# Fitting a helical minibinder to an ArsR-family regulator

A surface that mixes acidic side chains, small hydrophobic patches and exposed loop backbone poses a chemical problem: a binder must cover the nonpolar parts without stranding polar groups away from water. The target here, a helix-turn-helix transcriptional regulator of the ArsR family from Haloarculaceae, presented such a surface.

Target sequence: MADLRDDLVYERQADLCQVFSNPKRLKLLELLQSGDEYSVSQLQGATDLPQSTVSRHLQLMRDRGVVHKRDDGVHSYYALADDRIATSMGLMREILADQLEREPGAPSVQP

Starting minibinder, 77 residues: SPESEQERVIRRLKINALKRIIKFLERYLGILERRARRYAAAGNRAGAEAQRRAADRIRRILEELRAELAELERMEQ

The two are predicted to dock like this:
Amino acid sequence: MADLRDDLVYERQADLCQVFSNPKRLKLLELLQSGDEYSVSQLQGATDLPQSTVSRHLQLMRDRGVVHKRDDGVHSYYALADDRIATSMGLMREILADQLEREPGAPSVQP
Amino acid sequence: SPESEQERVIRRLKINALKRIIKFLERYLGILERRARRYAAAGNRAGAEAQRRAADRIRRILEELRAELAELERMEQ
């Protein structure tokens, strides 16, 4: 019983976390951190990505519960589903900065 | 000139994102420069040189992003 519950939690968490493993999705999430909702065309206009690429990634993030979609009959608008998504991206960026500070950029100086 | 609301929203999105990325890259550049000085002081010439090359790449990227930000901010006025 406990092993089945552990596997489900880790599998669901892994699915959620995969959202953050793609540079294009991170760029879209960066834009959505402004706190408002934006249309696909607005997000496309702010990136150099094709509209189909933007739409596909937004749908994936919606399916994982990272963004919400609102339709008004003509346009689809997207927003972060939870403020903690922006917090998590900030924490991951802080971790990256700390790692860069500790690690040399020249691995040839280490045996 | 009759700029649309959509054009204004897109410009503000770009400005906000550029400011966050520039701030991170400025922090990273400072890390690389400090590390280069530490390697040089320790006599590790190869390590210092590698850090300086990485810093040079970041400086070129920052130059481009700052120019884009400046142009977008000019259009905001």
């Amino acid at each position: 019983m406990a092993d089945l519950r552990d596997d489900l939690v880790y599998e669901r968490q892994a699915d959620l976390c995969q959202v953050f493993s793609n540079p294009k999705r991170l760029k879209l999430l960066e834009l959505l951190q402004s706190g408002d909702e934006y249309s696909v065309s607005q997000l496309q206009g702010a990136t150099d990505l094709p509209q189909s690429t933007v739409s596909r990634h937004l749908q994936l993030m919606r399916d994982r519960g990272v963004v919400h979609k609102r339709d008004d009959g003509v346009h689809s608008y997207y927003a972060l589903a939870d403020d903690r998504i922006a917090t998590s991206m900030g924490l991951m960026r802080e971790i990256l900065a700390d790692q860069l500070e500790r690690e040399p950029g020249a691995p040839s100086v280490q045996p | 000139s009759p700029e649309s609301e959509q054009e204004r929203v897109i410009r503000r999105l770009k400005i906000n994102a550029l400011k966050r990325i520039i701030k991170f890259l400025e922090r990273y550049l400072g890390i690389l420069e400090r590390r280069a000085r530490r390697y040089a002081a320790a006599g590790n010439r190869a390590g210092a040189e590698a850090q300086r090359r990485a810093a040079d790449r970041i400086r070129r990227i920052l130059e481009e992003l700052r120019a884009e930000l400046a142009e977008l901010e000019r259009m905001e006025q």

All structures and outcomes described here were computed, and none was measured in an experiment. Each variant was made from the incumbent, the best design up to that point, and compared with it. Swaps were always in the binder.

## Along the binder's first helix

The first variant changed arginine 27 to phenylalanine and isoleucine 31 to lysine. Arg27 had rested on the target's Ala97, and Ile31 on its Leu100 and Glu101. Predicted binding was essentially unchanged, and the starting design stayed. Phe27 still met Ala97, while Lys31 kept Glu101, left Leu100 and formed a salt bridge with target Asp98. The new charge pair may have offset the lost hydrophobic contact.

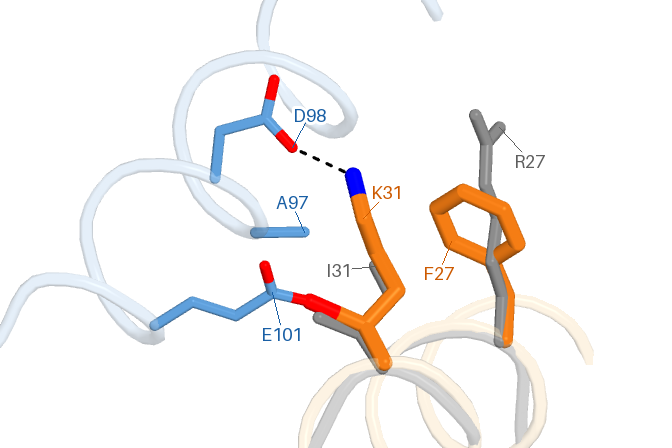
Isoleucine 31 to lysine and arginine 27 to phenylalanine, with old side chains gray, new ones orange, and target Ala97, Asp98 and Glu101 blue. In every panel, a dashed line is a polar contact in that particular model; the text follows the consensus of the predictions, so the two can differ.

Next came glutamine 6 to aspartate with arginine 35 to glutamine. Gln6 had hydrogen-bonded to target Ser41 and touched Gln42; Arg35 had bonded to the target backbone at Leu100, Glu101 and Glu103 and leaned on Pro104. The pair was expected neither to help nor to hurt, and was not kept. Asp6 bonded to Gln42, and Gln35 held the backbone of Leu100 and Glu101, perhaps preserving enough of the polar contact.

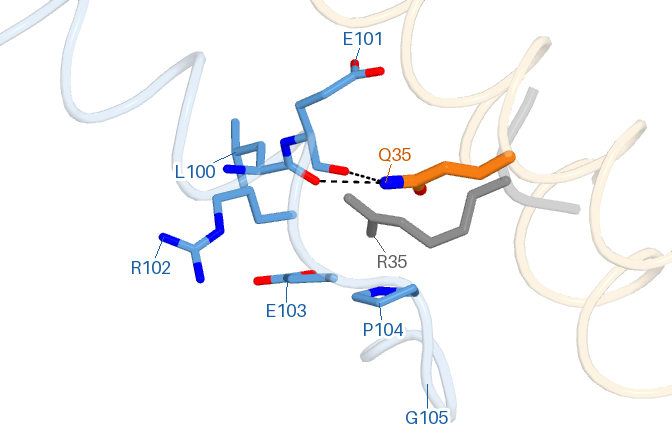
Arginine 35 to glutamine, beside the target stretch from Leu100 to Gly105.

Another variant combined glutamine 6 to asparagine, leucine 13 to methionine, asparagine 16 to serine and tyrosine 28 to leucine. On the target, Gln6 had engaged Ser41 and Gln42, Leu13 had sat among Leu31, Tyr38, Gln42 and Ala46, Asn16 had grazed Ser34, and Tyr28 had covered Leu100. This was a better predicted binder and became the incumbent.

Met13 kept leucine's neighbours, added target Leu43 and Ser34, and hydrogen-bonded to Ser34 through its own backbone. Ser16 settled against Ser34, Asn6 bonded to Gln42, and Leu28 met target Ala97. The long, flexible methionine plausibly filled its pocket more fully, though no single swap could be credited.

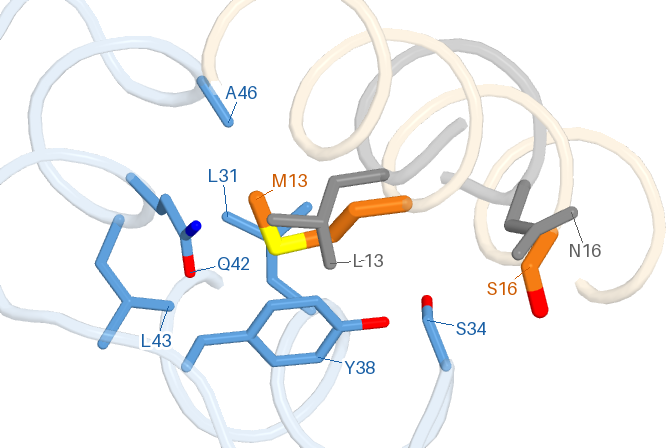
Leucine 13 to methionine and asparagine 16 to serine, with target Leu31, Ser34, Tyr38, Gln42, Leu43 and Ala46.

Alanine 17 to histidine was then paired with phenylalanine 24 to tryptophan. In the new incumbent, Ala17 had only brushed target Glu30, Leu31 and Ser34, and Phe24 had lain on target Arg93. Predicted binding stayed about level, so neither swap was retained. His17 bonded to Glu30 and touched target Lys27 and Leu31, while Trp24 lay on target Leu96 and Ala97. The binder's Ile10 lost target Ala46, however, so gains and losses may have cancelled.

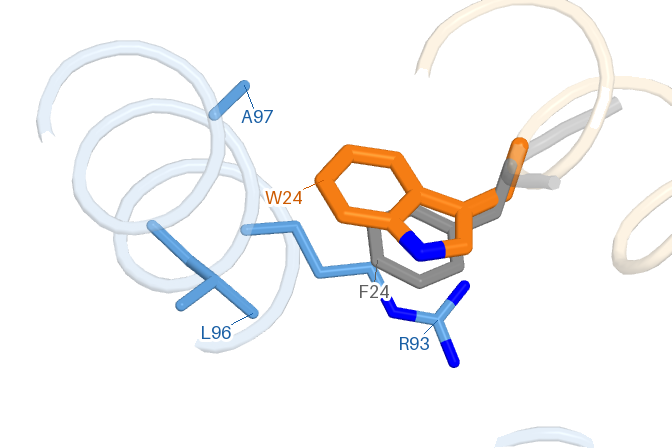
Phenylalanine 24 to tryptophan, near target Arg93, Leu96 and Ala97.

The next swaps were asparagine 6 to histidine and arginine 53 to phenylalanine. Asn6 had bonded to target Gln42, whereas Arg53, on the second helix, had no lasting target contact. The variant was predicted to weaken binding and was dropped. His6 lay against target Ser41 and Gln42 without a hydrogen bond. That loss was a possible cause, although an indirect effect of Phe53 could not be excluded.

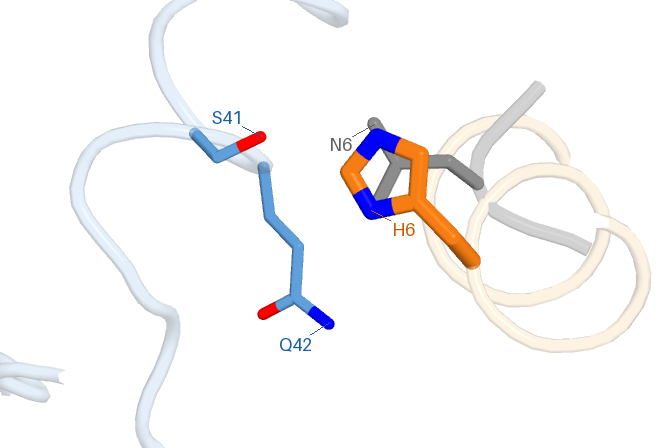
Asparagine 6 to histidine, beside target Ser41 and Gln42.

## Around the target's Glu30 and Ala46

One variant carried lysine 14 to glutamate, alanine 17 to isoleucine, arginine 20 to lysine and phenylalanine 24 to arginine. Lys14 had touched target Ala46, Ala17 had skimmed the surface near target Glu30, and Phe24 had met target Arg93. Arg20 had held Glu30 by a salt bridge and a hydrogen bond to its backbone, while touching target Gln33 and bonding to Ser34. The result was a far poorer predicted binder and was discarded. It could not be placed reliably on the target. Lysine cannot reproduce arginine's spread of hydrogen bonds, and Arg24 might have been repelled by Arg93, but both explanations remained conjecture.

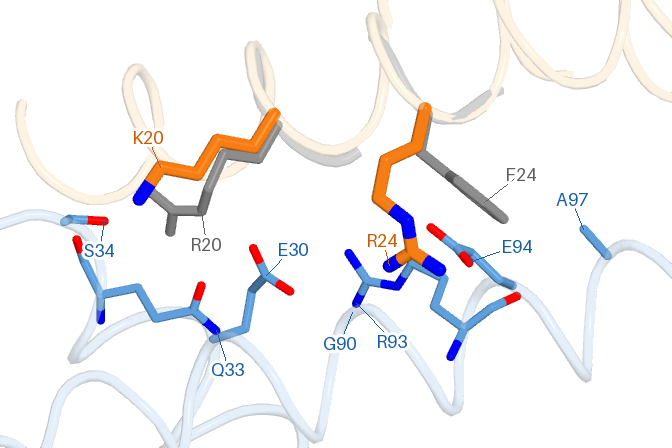
Arginine 20 to lysine and phenylalanine 24 to arginine, with target residues including Glu30, Gln33, Ser34 and Arg93.

Serine 16 to threonine, arginine 20 to serine, arginine 27 to tyrosine and leucine 28 to phenylalanine followed together. On the target, Ser16 had met Ser34, Arg20 had spanned Glu30, Gln33 and Ser34, Arg27 had paired with Glu94, and Leu28 had touched Ala97. The set was expected to hurt, and the incumbent stood.

Thr16 made no stable contact, and Ser20 bonded to target Glu30 and Arg93. Tyr27 met Ala97 and bonded to target Glu101, while Phe28 and the unchanged Phe24 reached target Leu100. The added aromatic packing apparently did not repay the lost salt bridges and Ser34 contacts.

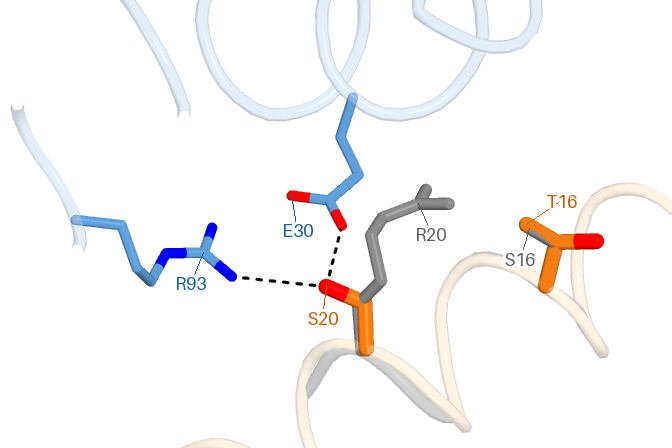
Arginine 20 to serine and serine 16 to threonine, with target Glu30 and Arg93.

A further variant joined isoleucine 10 to valine, lysine 14 to alanine, isoleucine 21 to methionine and arginine 27 to aspartate. Ile10 had covered target Gln42, Gly45 and Ala46, Lys14 had shared Ala46, Ile21 had grazed target Glu30 and Arg93, and Arg27 had paired with target Glu94. These swaps were predicted to diminish binding sharply and were set aside. No dependable binding geometry emerged. Shorter side chains may have uncovered Ala46, and Asp27 would have brought negative charge toward an acidic patch.

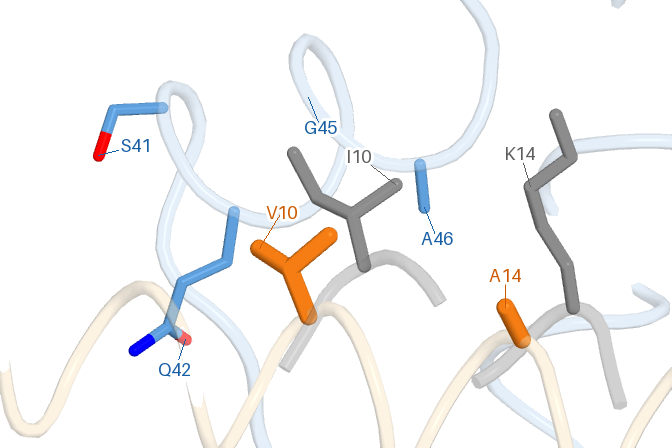
Isoleucine 10 to valine and lysine 14 to alanine, with target Ser41, Gln42, Gly45 and Ala46.

## The Pro104 loop and the Leu31 pocket of the target

Arginine 35 to methionine was tried with arginine 53 to glutamine. In this incumbent, Arg35 had only just reached target Glu101, and Arg53 had no regular partner on the target. The variant was a poorer predicted binder and was not adopted. Met35 rested on target Pro104 and Gln53 stayed unengaged, so the contacts offered no clear explanation.

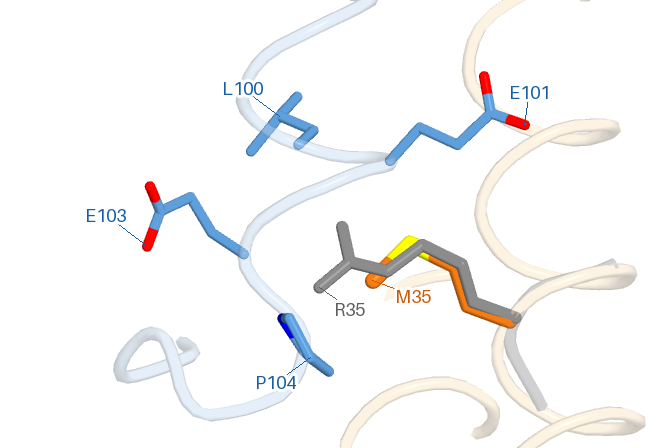
Arginine 35 to methionine, near target Leu100, Glu101, Glu103 and Pro104.

Methionine 13 to isoleucine came next, with arginine 20 to glutamine. Met13 had occupied the pocket lined by target Leu31, Tyr38 and Leu43, and Arg20 had gripped target Glu30 and Ser34. The pair was expected to hurt greatly and was rejected. With no trustworthy complex to inspect, one could only infer that disturbing neighbouring anchors together was too costly.

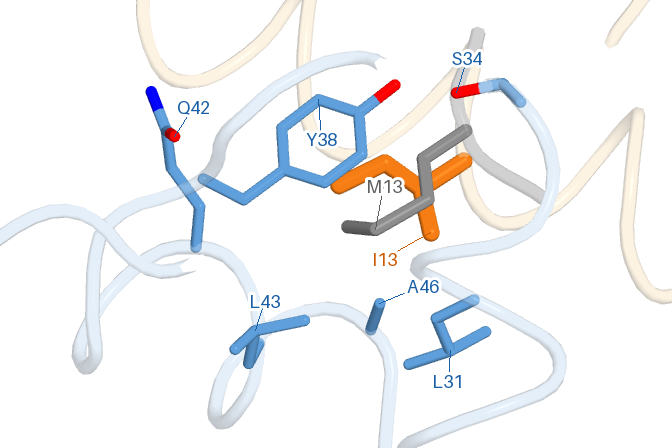
Methionine 13 to isoleucine, among target Leu31, Ser34, Tyr38, Gln42, Leu43 and Ala46.

Methionine 13 to phenylalanine was combined with glutamate 49 to aspartate. Met13 had filled the same pocket, while Glu49 had made no persistent target contact. This variant was predicted to weaken binding severely and was also dropped. Its position on the target was uncertain. A rigid ring may not have fitted where methionine could bend, though the swap was not tested alone.

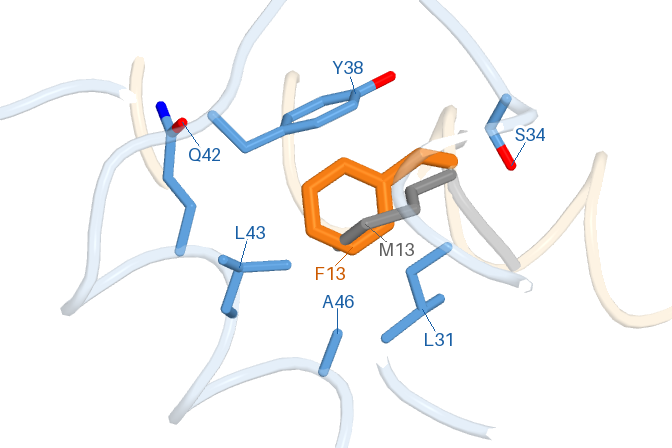
Methionine 13 to phenylalanine, with target residues including Leu31, Tyr38 and Leu43.

Another variant made the swaps methionine 13 to isoleucine, leucine 28 to tyrosine, arginine 45 to glutamate and arginine 57 to glutamate. Met13 had sat in its pocket and Leu28 on target Ala97; neither arginine had steadily touched the target. The combination was predicted to diminish binding, leaving the incumbent in place.

Ile13 kept target Leu31, Tyr38 and Ala46 but lost Ser34, Gln42 and Leu43, and Tyr28 lay on target Leu100. The shorter, branched isoleucine probably underfilled the pocket. The setback was milder than when Ile13 accompanied Gln20, which suggested that Arg20 mattered too.

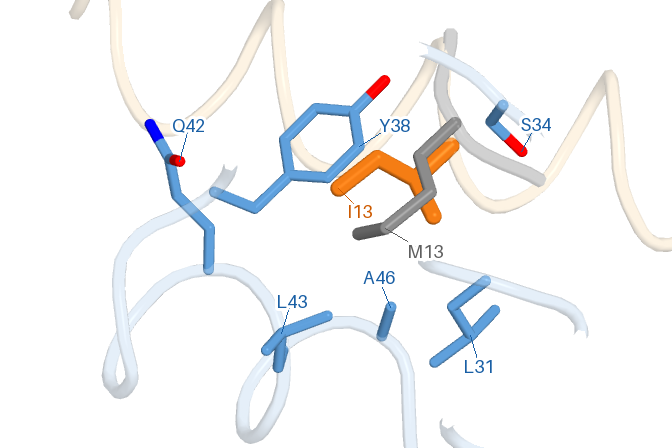
Methionine 13 to isoleucine, with target residues including Leu31, Tyr38 and Ala46.

## From the target's Arg93 to its C-terminal loop

Leucine 32 to methionine was paired with glutamine 51 to tryptophan. Neither original residue had been in sustained contact with the target. The variant was predicted to boost binding and became the incumbent. Both new side chains reached target Leu100, Trp51 also met target Glu103, and the binder's Arg35 regained a hydrogen bond to the backbone of target Glu101. Together the swaps seemed to widen the interface, drawing in the second helix.

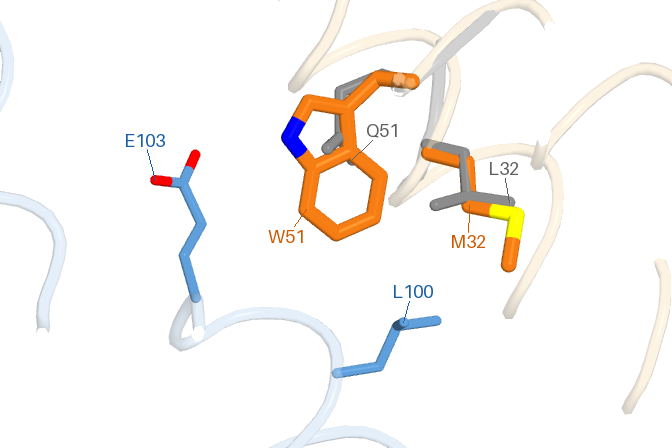
Glutamine 51 to tryptophan and leucine 32 to methionine, with target Leu100 and Glu103.

Asparagine 6 to aspartate and phenylalanine 24 to tyrosine followed. Asn6 had touched and bonded to target Gln42, and Phe24 had lain on target Arg93. The pair was predicted to strengthen binding, and both swaps were carried forward. Asp6 kept the Gln42 bond, while Tyr24 stayed on Arg93 and added a hydrogen bond to its backbone. Farther along, the binder's Tyr39 met target Gly105 and bonded to its backbone. Tyrosine's hydroxyl may have supplied a polar link without sacrificing ring packing, although its share of the gain was not isolated.

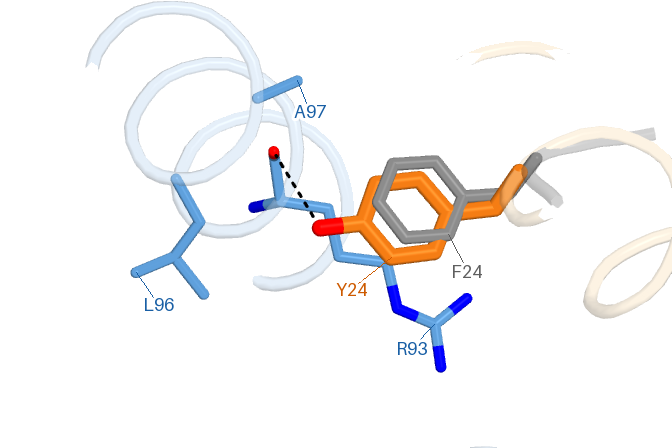
Phenylalanine 24 to tyrosine, beside target Arg93, Leu96 and Ala97.

Isoleucine 21 to histidine was tried with isoleucine 31 to valine. Ile21 had rested on target Glu30, and Ile31 on target Ala97, Leu100 and Glu101. This was a much poorer predicted binder and was not kept. His21 only skimmed Glu30 and target Arg93, and Val31 lost Ala97. The binder's Met13 and Ser16 also let go of target Ser34, suggesting that altered packing in mid-helix disturbed contacts some turns away.

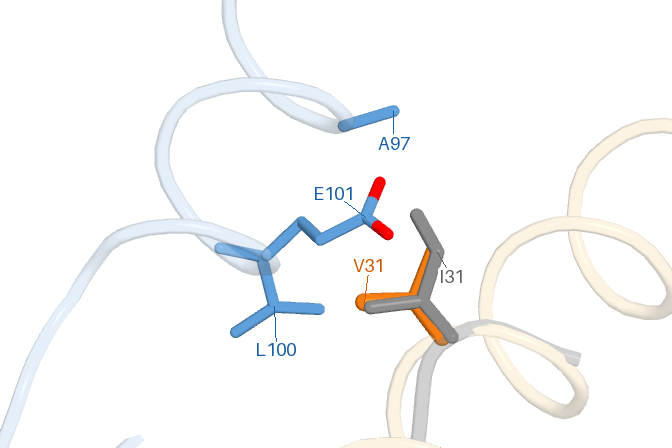
Isoleucine 31 to valine, with target Ala97, Leu100 and Glu101.

Arginine 35 to glutamine returned, now with arginine 38 to alanine. Arg35 had bonded to the backbone of target Glu101 and Glu103, and Arg38 had brushed Glu101. The swaps were expected to hurt, so the incumbent remained. Gln35 bonded to the backbone of target Leu100 and Glu101, and Ala38 had no stable contact. The binder's Tyr39 gained packing and a backbone hydrogen bond at target Pro104, but Met13 and Ser16 again lost target Ser34. Since Gln35 had been tolerated earlier, the cost may have depended on Ala38 or on the changed surroundings.

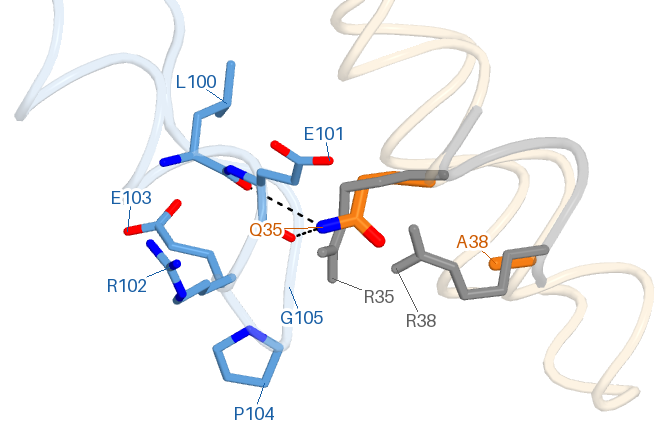
Arginine 35 to glutamine and arginine 38 to alanine, beside target Leu100 through Gly105.

## The interface as a whole

The best design carried Asp6, Met13, Ser16, Tyr24, Leu28, Met32 and Trp51. It was a far better predicted binder than the start, with a confidently modelled interface.

Final sequence: SPESEDERVIRRMKISALKRIIKYLERLLGIMERRARRYAAAGNRAGAEAWRRAADRIRRILEELRAELAELERMEQ

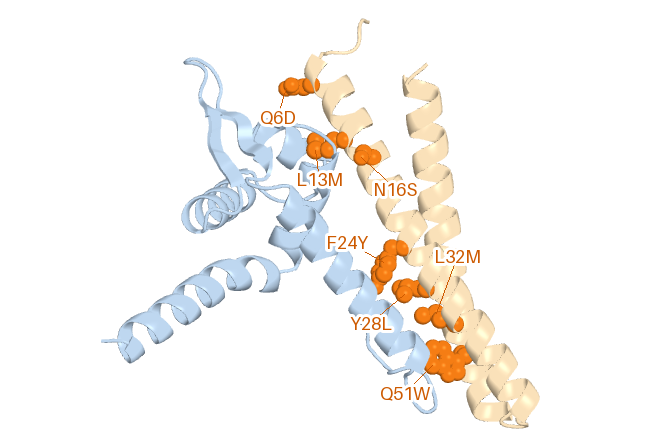
The whole final complex, with the target pale blue, the binder pale orange and side chains that differ from the start as orange spheres.

The predictions favored a long helix anchored at several points. At one end, they favored flexible methionine at binder position 13 in the target's Leu31 pocket, flanked by Val9, Ile10 and a small Ser16, with a short hydrogen-bonding residue at position 6 for target Gln42. In the middle, they favored Arg20 and Ile21 against target Glu30, Tyr24 against target Arg93, and a positive Arg27 near target Glu94 and Asp98, although phenylalanine was tolerated there in one pairing.

At the other end, they favored hydrophobic Leu28, Ile31, Met32 and Trp51 around target Leu100, with the tryptophan also bonding to the backbone of target Gly105 and covering Ala106 and Pro107. The binder's Arg34 paired with target Glu101, while Arg35 and Tyr39 offered hydrogen bonds to exposed target backbone.

Because swaps always came in groups, the warnings were inferences. The predictions disfavored designs with isoleucine or phenylalanine at binder position 13, a replacement for Arg20, an acid at position 27, or valine in place of isoleucine at 10 or 31, as well as those that lost their hold on the target's Ser34.